Mutating a minibinder against an Endozoicomonas TlpA protein

The target is a protein from Endozoicomonas in the TlpA family of thioredoxin-like disulfide reductases. The site consists mostly of loops around its pair of cysteines, together with the start of a helix, and mixes exposed hydrophobic side chains with acidic ones.

The target sequence is: MTDTQGKGVFLKDDKGRWTVINIWAQWCGPCREEIPELNALASDGKIRILGYDFDDSQGKELIKKARNMGIRFPVVTQSPMVLLETRDPQVLPATMIVNPKGKLIEVLYGPQTKESLEDSVRVLMNKVDENG

The starting design, a helical minibinder of 65 residues, is: SREKRELIERYVRMYSRDFEEFYKRMLAKLKGRGELNEEVAAEVYREAFRLYVAPMFALIRRKLQ

Co-folded model of the target and the binder:
Amino acid sequence: MTDTQGKGVFLKDDKGRWTVINIWAQWCGPCREEIPELNALASDGKIRILGYDFDDSQGKELIKKARNMGIRFPVVTQSPMVLLETRDPQVLPATMIVNPKGKLIEVLYGPQTKESLEDSVRVLMNKVDENG
Amino acid sequence: SREKRELIERYVRMYSRDFEEFYKRMLAKLKGRGELNEEVAAEVYREAFRLYVAPMFALIRRKLQ
Repeated sequence: MTDTQGKGVFLKDDKGRWTVINIWAQWCGPCREEIPELNALASDGKIRILGYDFDDSQGKELIKKARNMGIRFPVVTQSPMVLLETRDPQVLPATMIVNPKGKLIEVLYGPQTKESLEDSVRVLMNKVDENG
Repeated sequence: SREKRELIERYVRMYSRDFEEFYKRMLAKLKGRGELNEEVAAEVYREAFRLYVAPMFALIRRKLQ
């Protein structure tokens, strides 16, 4: 898939990072409140953070929405739900946790913090059988 | 207190609005895919309602601390 700048983005990560995919929408208040936490997590460089607009927006409109949300991590333009063969989120915000091999491991619903995501990833990393 | 009450009311309004918007947009997606009927709409409503309540109260509790 690609980000809003046309850069290729692969769910598998060469650097062995786990990936957090944030599903958001411009009308979602709790999504807006968690974005600073996700920005902080992204800036550490240890966990890859990607965003996707629940409303499936594209092009300049998507870029404007992401800017207005204060998002400072890459936003992808193809549905991660389609690529990972999973259902649409049942509520927003939704957080999809993907292992370094590109497999969806868990979906979390509701606002997250930097600490809650670090803890979730840490727990999942300790499960040595995550390469399914 | 007035500050605590005002905070609670603000988040209740925000989550009520978000719940309604999510429901409408999810139904629109399902309709566009030919997957919408009364049973599906009821399930979307029930699941979204259940899943919005706990996060709303968790966020309010965190902000009041």

The structures and every effect described here come from computed predictions, with nothing measured.

The first round tries A48L on the binder's second helix, where the alanine just grazes target Q90. Incorporating A48L is predicted to reduce affinity sharply. The variant has no reliable placement on the target, perhaps because leucine needs more room than this spot allows. The starting design remains the current lead.

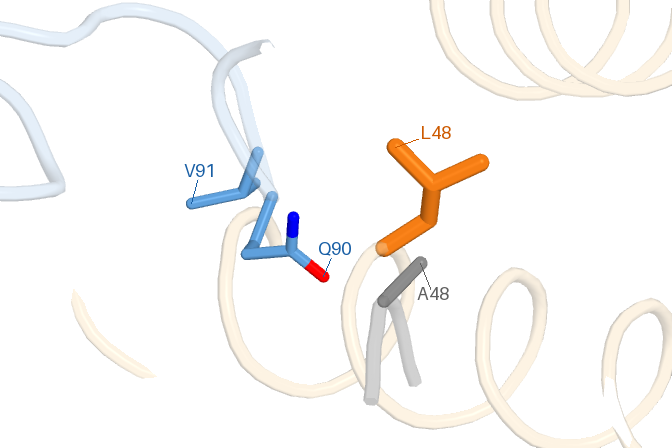
A48L is laid onto the earlier pose near target Q90 and V91, with the old side chain gray, the new one orange and target residues blue. These views use one predicted model apiece and draw its polar contacts as dashes; the discussion ignores those that don't recur across predictions.

R25Y, on the first helix, replaces an arginine that lies against target W27, F54 and D55 and forms a salt bridge with D55. Once it is introduced, the modelled interaction weakens. The pose becomes uncertain, and a plausible reason is that tyrosine offers packing surface but no charge for the aspartate.

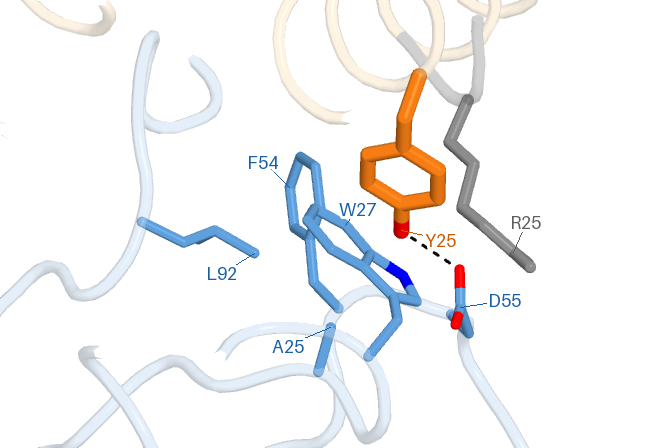
R25Y is shown with target W27, F54 and D55.

Further along that helix, R33Q changes an arginine paired with target D88. With it, the binder is expected to bind far less avidly. No dependable complex emerges, which suggests that a shorter, neutral amide cannot stand in for the ion pair.

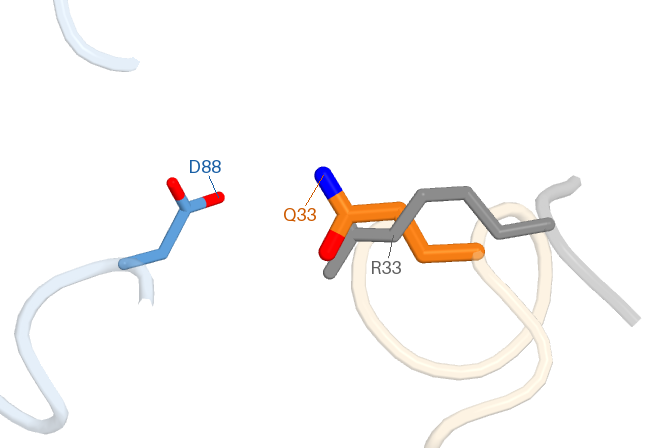
R33Q is shown beside target D88.

K29Y replaces a lysine that rests on target F54, hydrogen bonds to its backbone and forms a salt bridge with D56. In predicted binding, this makes the binder far inferior to the current lead. Its placement is unresolved; the ring probably cannot reproduce the polar contacts of the lysine's flexible, charged tip.

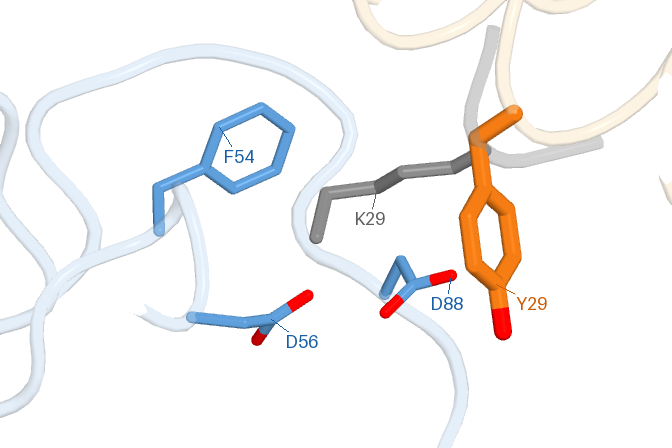
K29Y is laid onto the earlier pose near target F54, D56 and D88.

Next comes S16G, at a first-helix serine with no steady target contact. The resulting binder is computed to be about as tight as the current lead, which stays. Glycine makes no lasting contact either, and the helix seems to tolerate its flexibility.

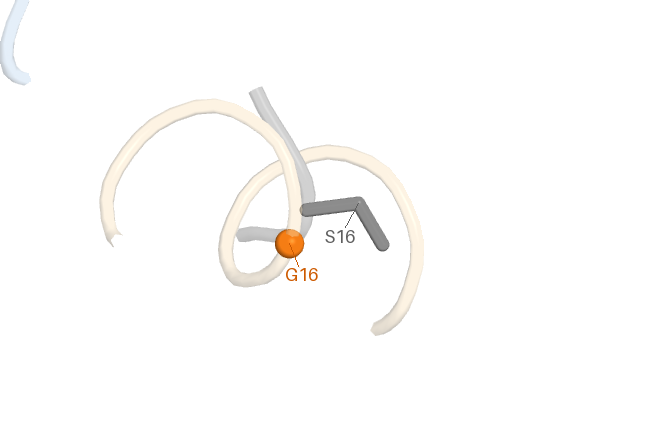
S16G is shown with no target residue close enough to draw.

L59D puts an acid on the second helix, where leucine brushes target E33. Incorporating it is predicted to boost affinity, and this variant becomes the current lead. The aspartate packs against target P111 but also sits near the like charge of E33. The new packing may help, though these contacts do not fully explain the gain.

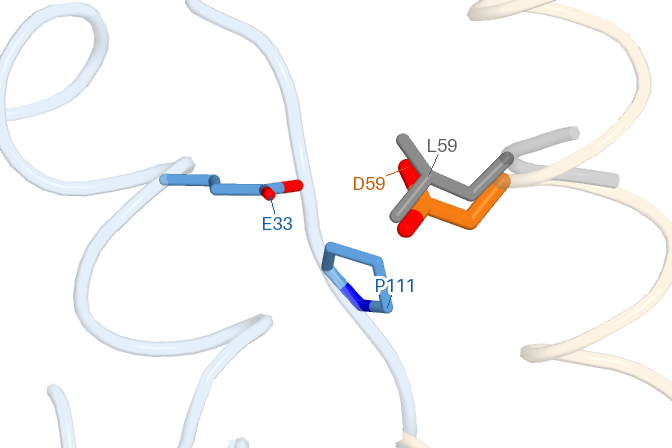
L59D is shown with target E33 and P111.

K29E reverses the charge of the lysine that engages target F54 and D56. Once it is introduced, the predicted interaction weakens greatly. There is no trustworthy pose, but glutamate would presumably repel D56, and it cannot donate a hydrogen bond to the F54 backbone.

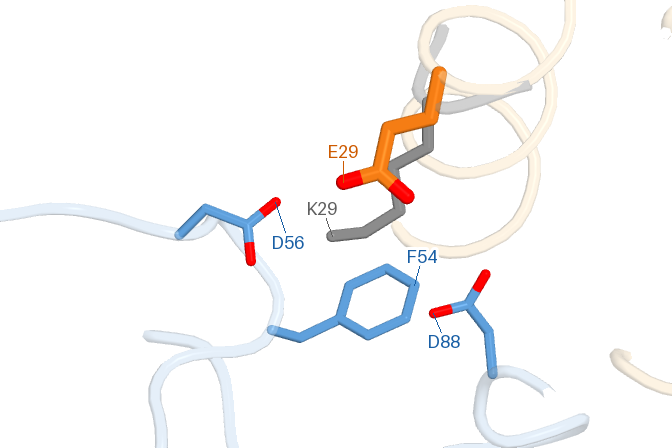
K29E is laid onto the earlier pose near target F54, D56 and D88.

A48S adds a hydroxyl to the alanine that grazes target Q90. With it, the binder is expected to bind far more avidly, so A48S joins L59D in the current lead. The serine hydrogen bonds to the Q90 backbone, while binder F22 loses its packing against target V91. Unlike leucine, serine is probably small enough to fit while satisfying a backbone polar group.

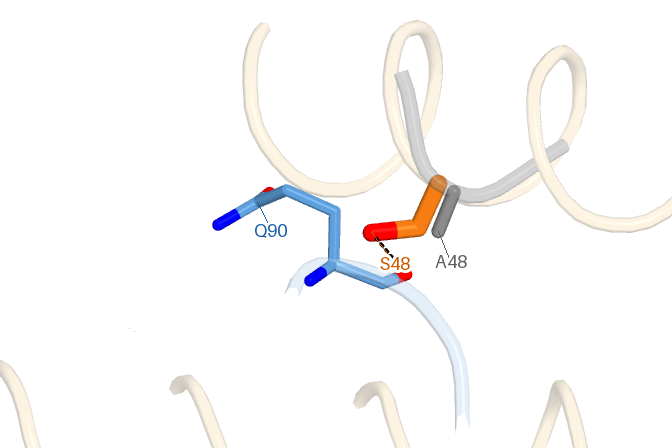
A48S is shown beside target Q90.

R33F puts an aromatic ring in place of the arginine paired with target D88. In modelled binding, the variant is far inferior to the current lead. As with glutamine, no clear pose results. Polar and hydrophobic replacements both fare badly, which points to the positive charge as the useful feature.

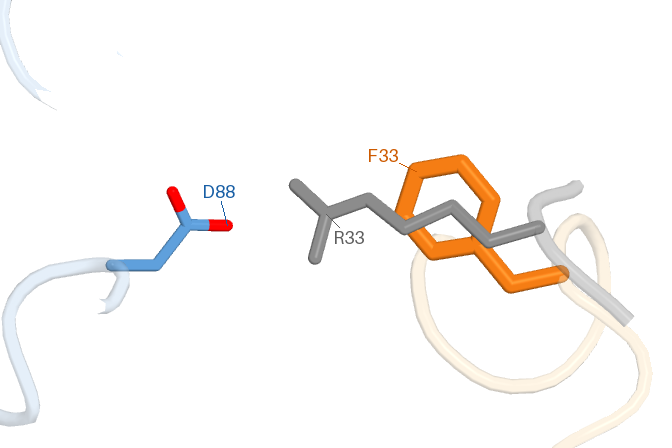
R33F is shown beside target D88.

R62Y, near the end of the second helix, changes an arginine that leans on target T113. The resulting binder is predicted to be about as tight as the current lead, and the mutation is not kept. Tyrosine leans on T113 too, so this contact appears indifferent to charge.

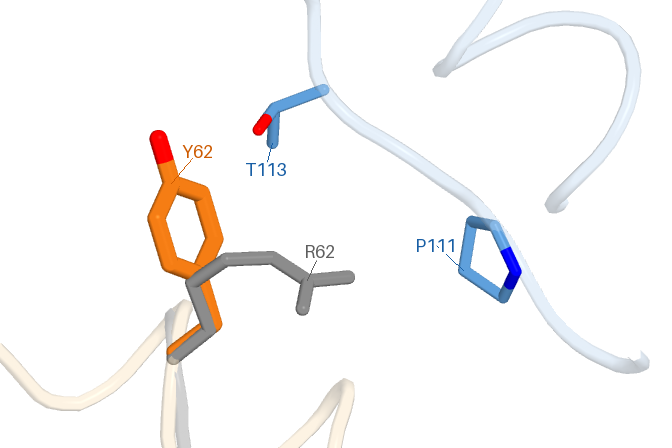
R62Y is shown with target P111 and T113.

R25F returns to the arginine that lies across target W27 and F54 and pairs with D55. Incorporating it is predicted to reduce affinity steeply. The complex is again poorly defined. Despite the aromatic neighbors, neither ring tried here replaces arginine, probably because neither can form the salt bridge.

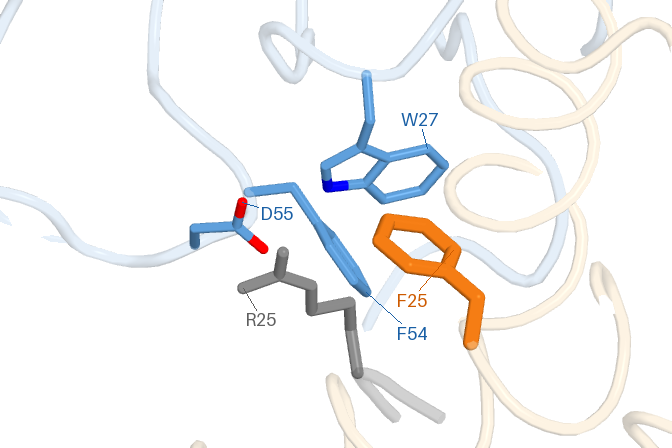
R25F is laid onto the earlier pose near target W27, F54 and D55.

E47Q neutralizes a second-helix glutamate that forms a salt bridge with target R87 and packs against Q90. Once it is introduced, the computed interaction weakens greatly. Glutamine cannot keep the ion pair, but with no reliable pose to inspect, that loss is not established as the cause.

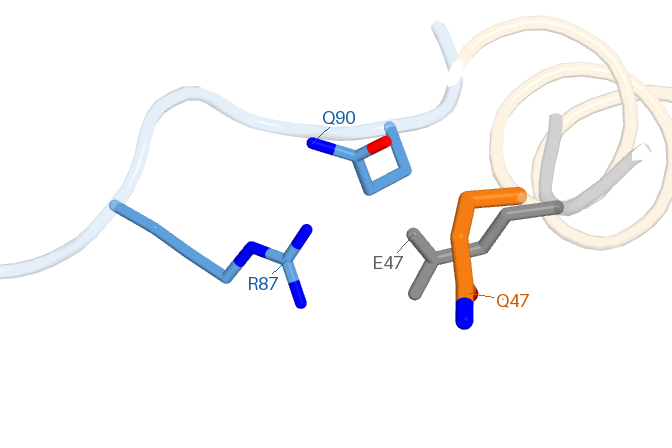
E47Q is laid onto the earlier pose near target R87 and Q90.

F22N replaces a first-helix ring nestled among target W27, F54, P89, Q90 and L92. With it, the binder is expected to bind far less avidly. No convincing placement remains, most likely because a small polar amide cannot fill this largely hydrophobic hollow.

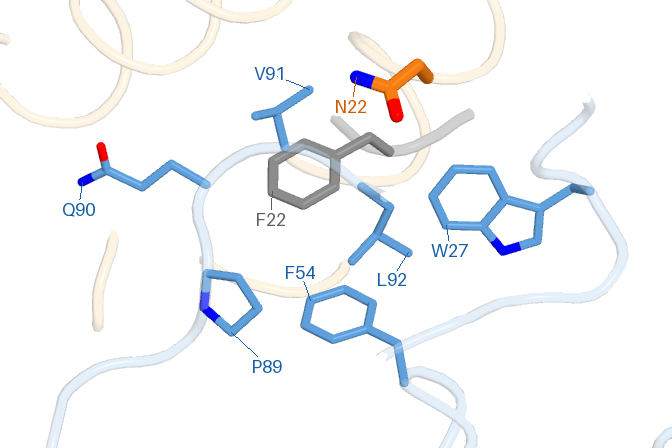
F22N is shown among target W27, F54, P89, Q90, V91 and L92.

D59T alters the aspartate acquired earlier, which sits against target P111 and near E33. In predicted binding, this leaves the binder far inferior to the current lead. Threonine only skims P111. Binder K63 loses a salt bridge with target E33, and binder R25 and P55 lose packing against target F54 and Y109, respectively. Binder F22 and L51 gain contact with target V91, and L51 with Y109, apparently without compensating. The aspartate may therefore act by influencing how the whole helix sits.

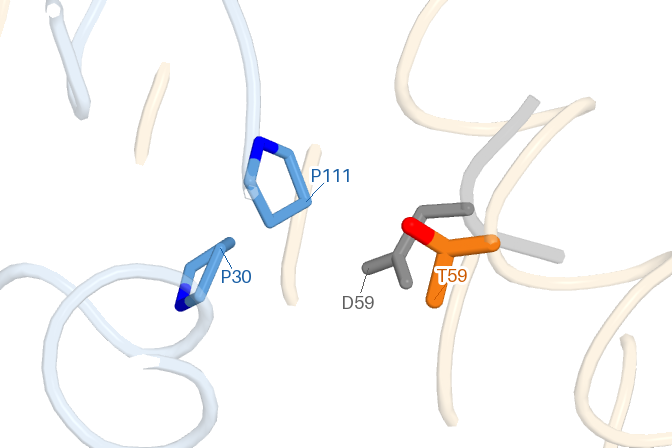
D59T is shown with target P30 and P111.

P55A removes a proline within the second helix that rests on target Y109 and G110. The resulting binder is predicted to be tighter, and it becomes the current lead, carrying L59D+A48S+P55A. Alanine touches target G110 and P111 only lightly, but binder F22 and L51 now both pack against target V91, while binder R25 slips off F54. Restoring a backbone NH may let the helix settle better. The V91 contacts alone are an unlikely explanation, since D59T gains them too.

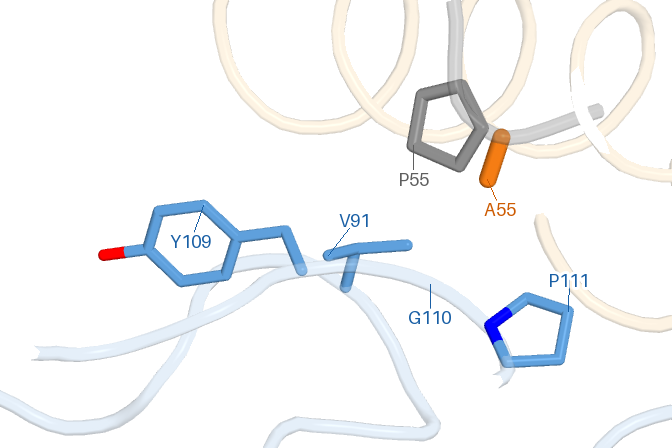
P55A is shown with target V91, Y109, G110 and P111.

K29Y is now tried in this background, where the lysine still engages target F54 and D56. Once it is introduced, the modelled interaction weakens. This time there is a pose to read: tyrosine gives up the lysine's contacts and merely brushes target D88. Binder F22 also loses packing against target P89 and V91, and binder M26 against D88, suggesting that the lysine helps seat its neighbors.

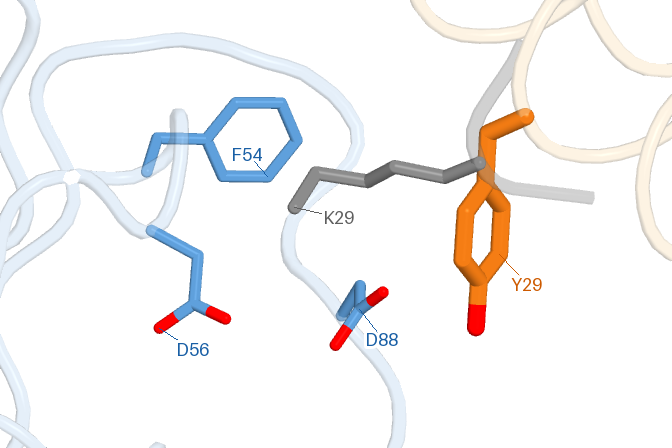
K29Y is shown with target F54, D56 and D88.

E47M replaces the glutamate that pairs with target R87 and lies against Q90. With it, the binder is expected to bind much as before, and the current lead is unchanged. Methionine makes only a glancing contact with Q90. The salt bridge thus looks dispensable, at least with A55 present, and the contacts do not explain why glutamine fares so much worse.

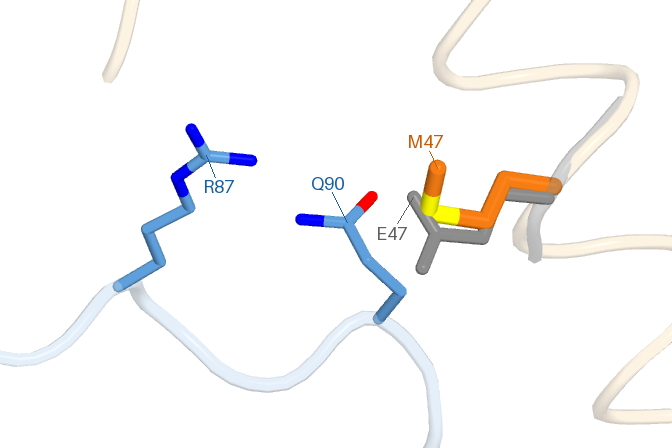
E47M is shown with target R87 and Q90.

The best design overall is L59D+A48S+P55A, with a confidently modelled interface and far better predicted binding than the start. Its sequence is: SREKRELIERYVRMYSRDFEEFYKRMLAKLKGRGELNEEVAAEVYRESFRLYVAAMFADIRRKLQ

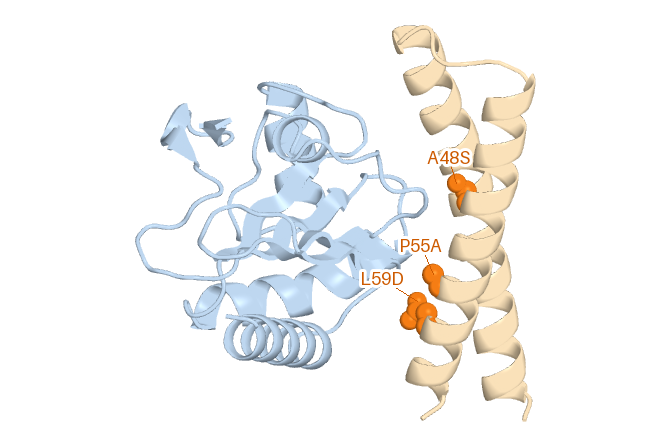
The final complex shows the target in pale blue and the binder in pale orange, with the mutated side chains as orange spheres.

On the binder's first helix, the predictions favor a large hydrophobic ring at position 22, lodged between target W27, F54 and the loop from P89 to L92. They also favor long, positive side chains at binder R25, K29 and R33, facing target D55, D56 and D88, respectively. Every replacement tried at these positions lowers predicted binding, so a small polar residue at 22, or a lost or reversed charge along the basic stripe, is best avoided.

On the second helix, the predictions favor a small hydrogen-bonding serine at 48 for the target Q90 backbone, alanine over proline at 55, and aspartate at 59 against target P111. Binder position 62 accepts arginine or tyrosine, and 47 accepts glutamate or methionine. The choices to avoid here are a bulky leucine at 48, threonine at 59 and glutamine at 47.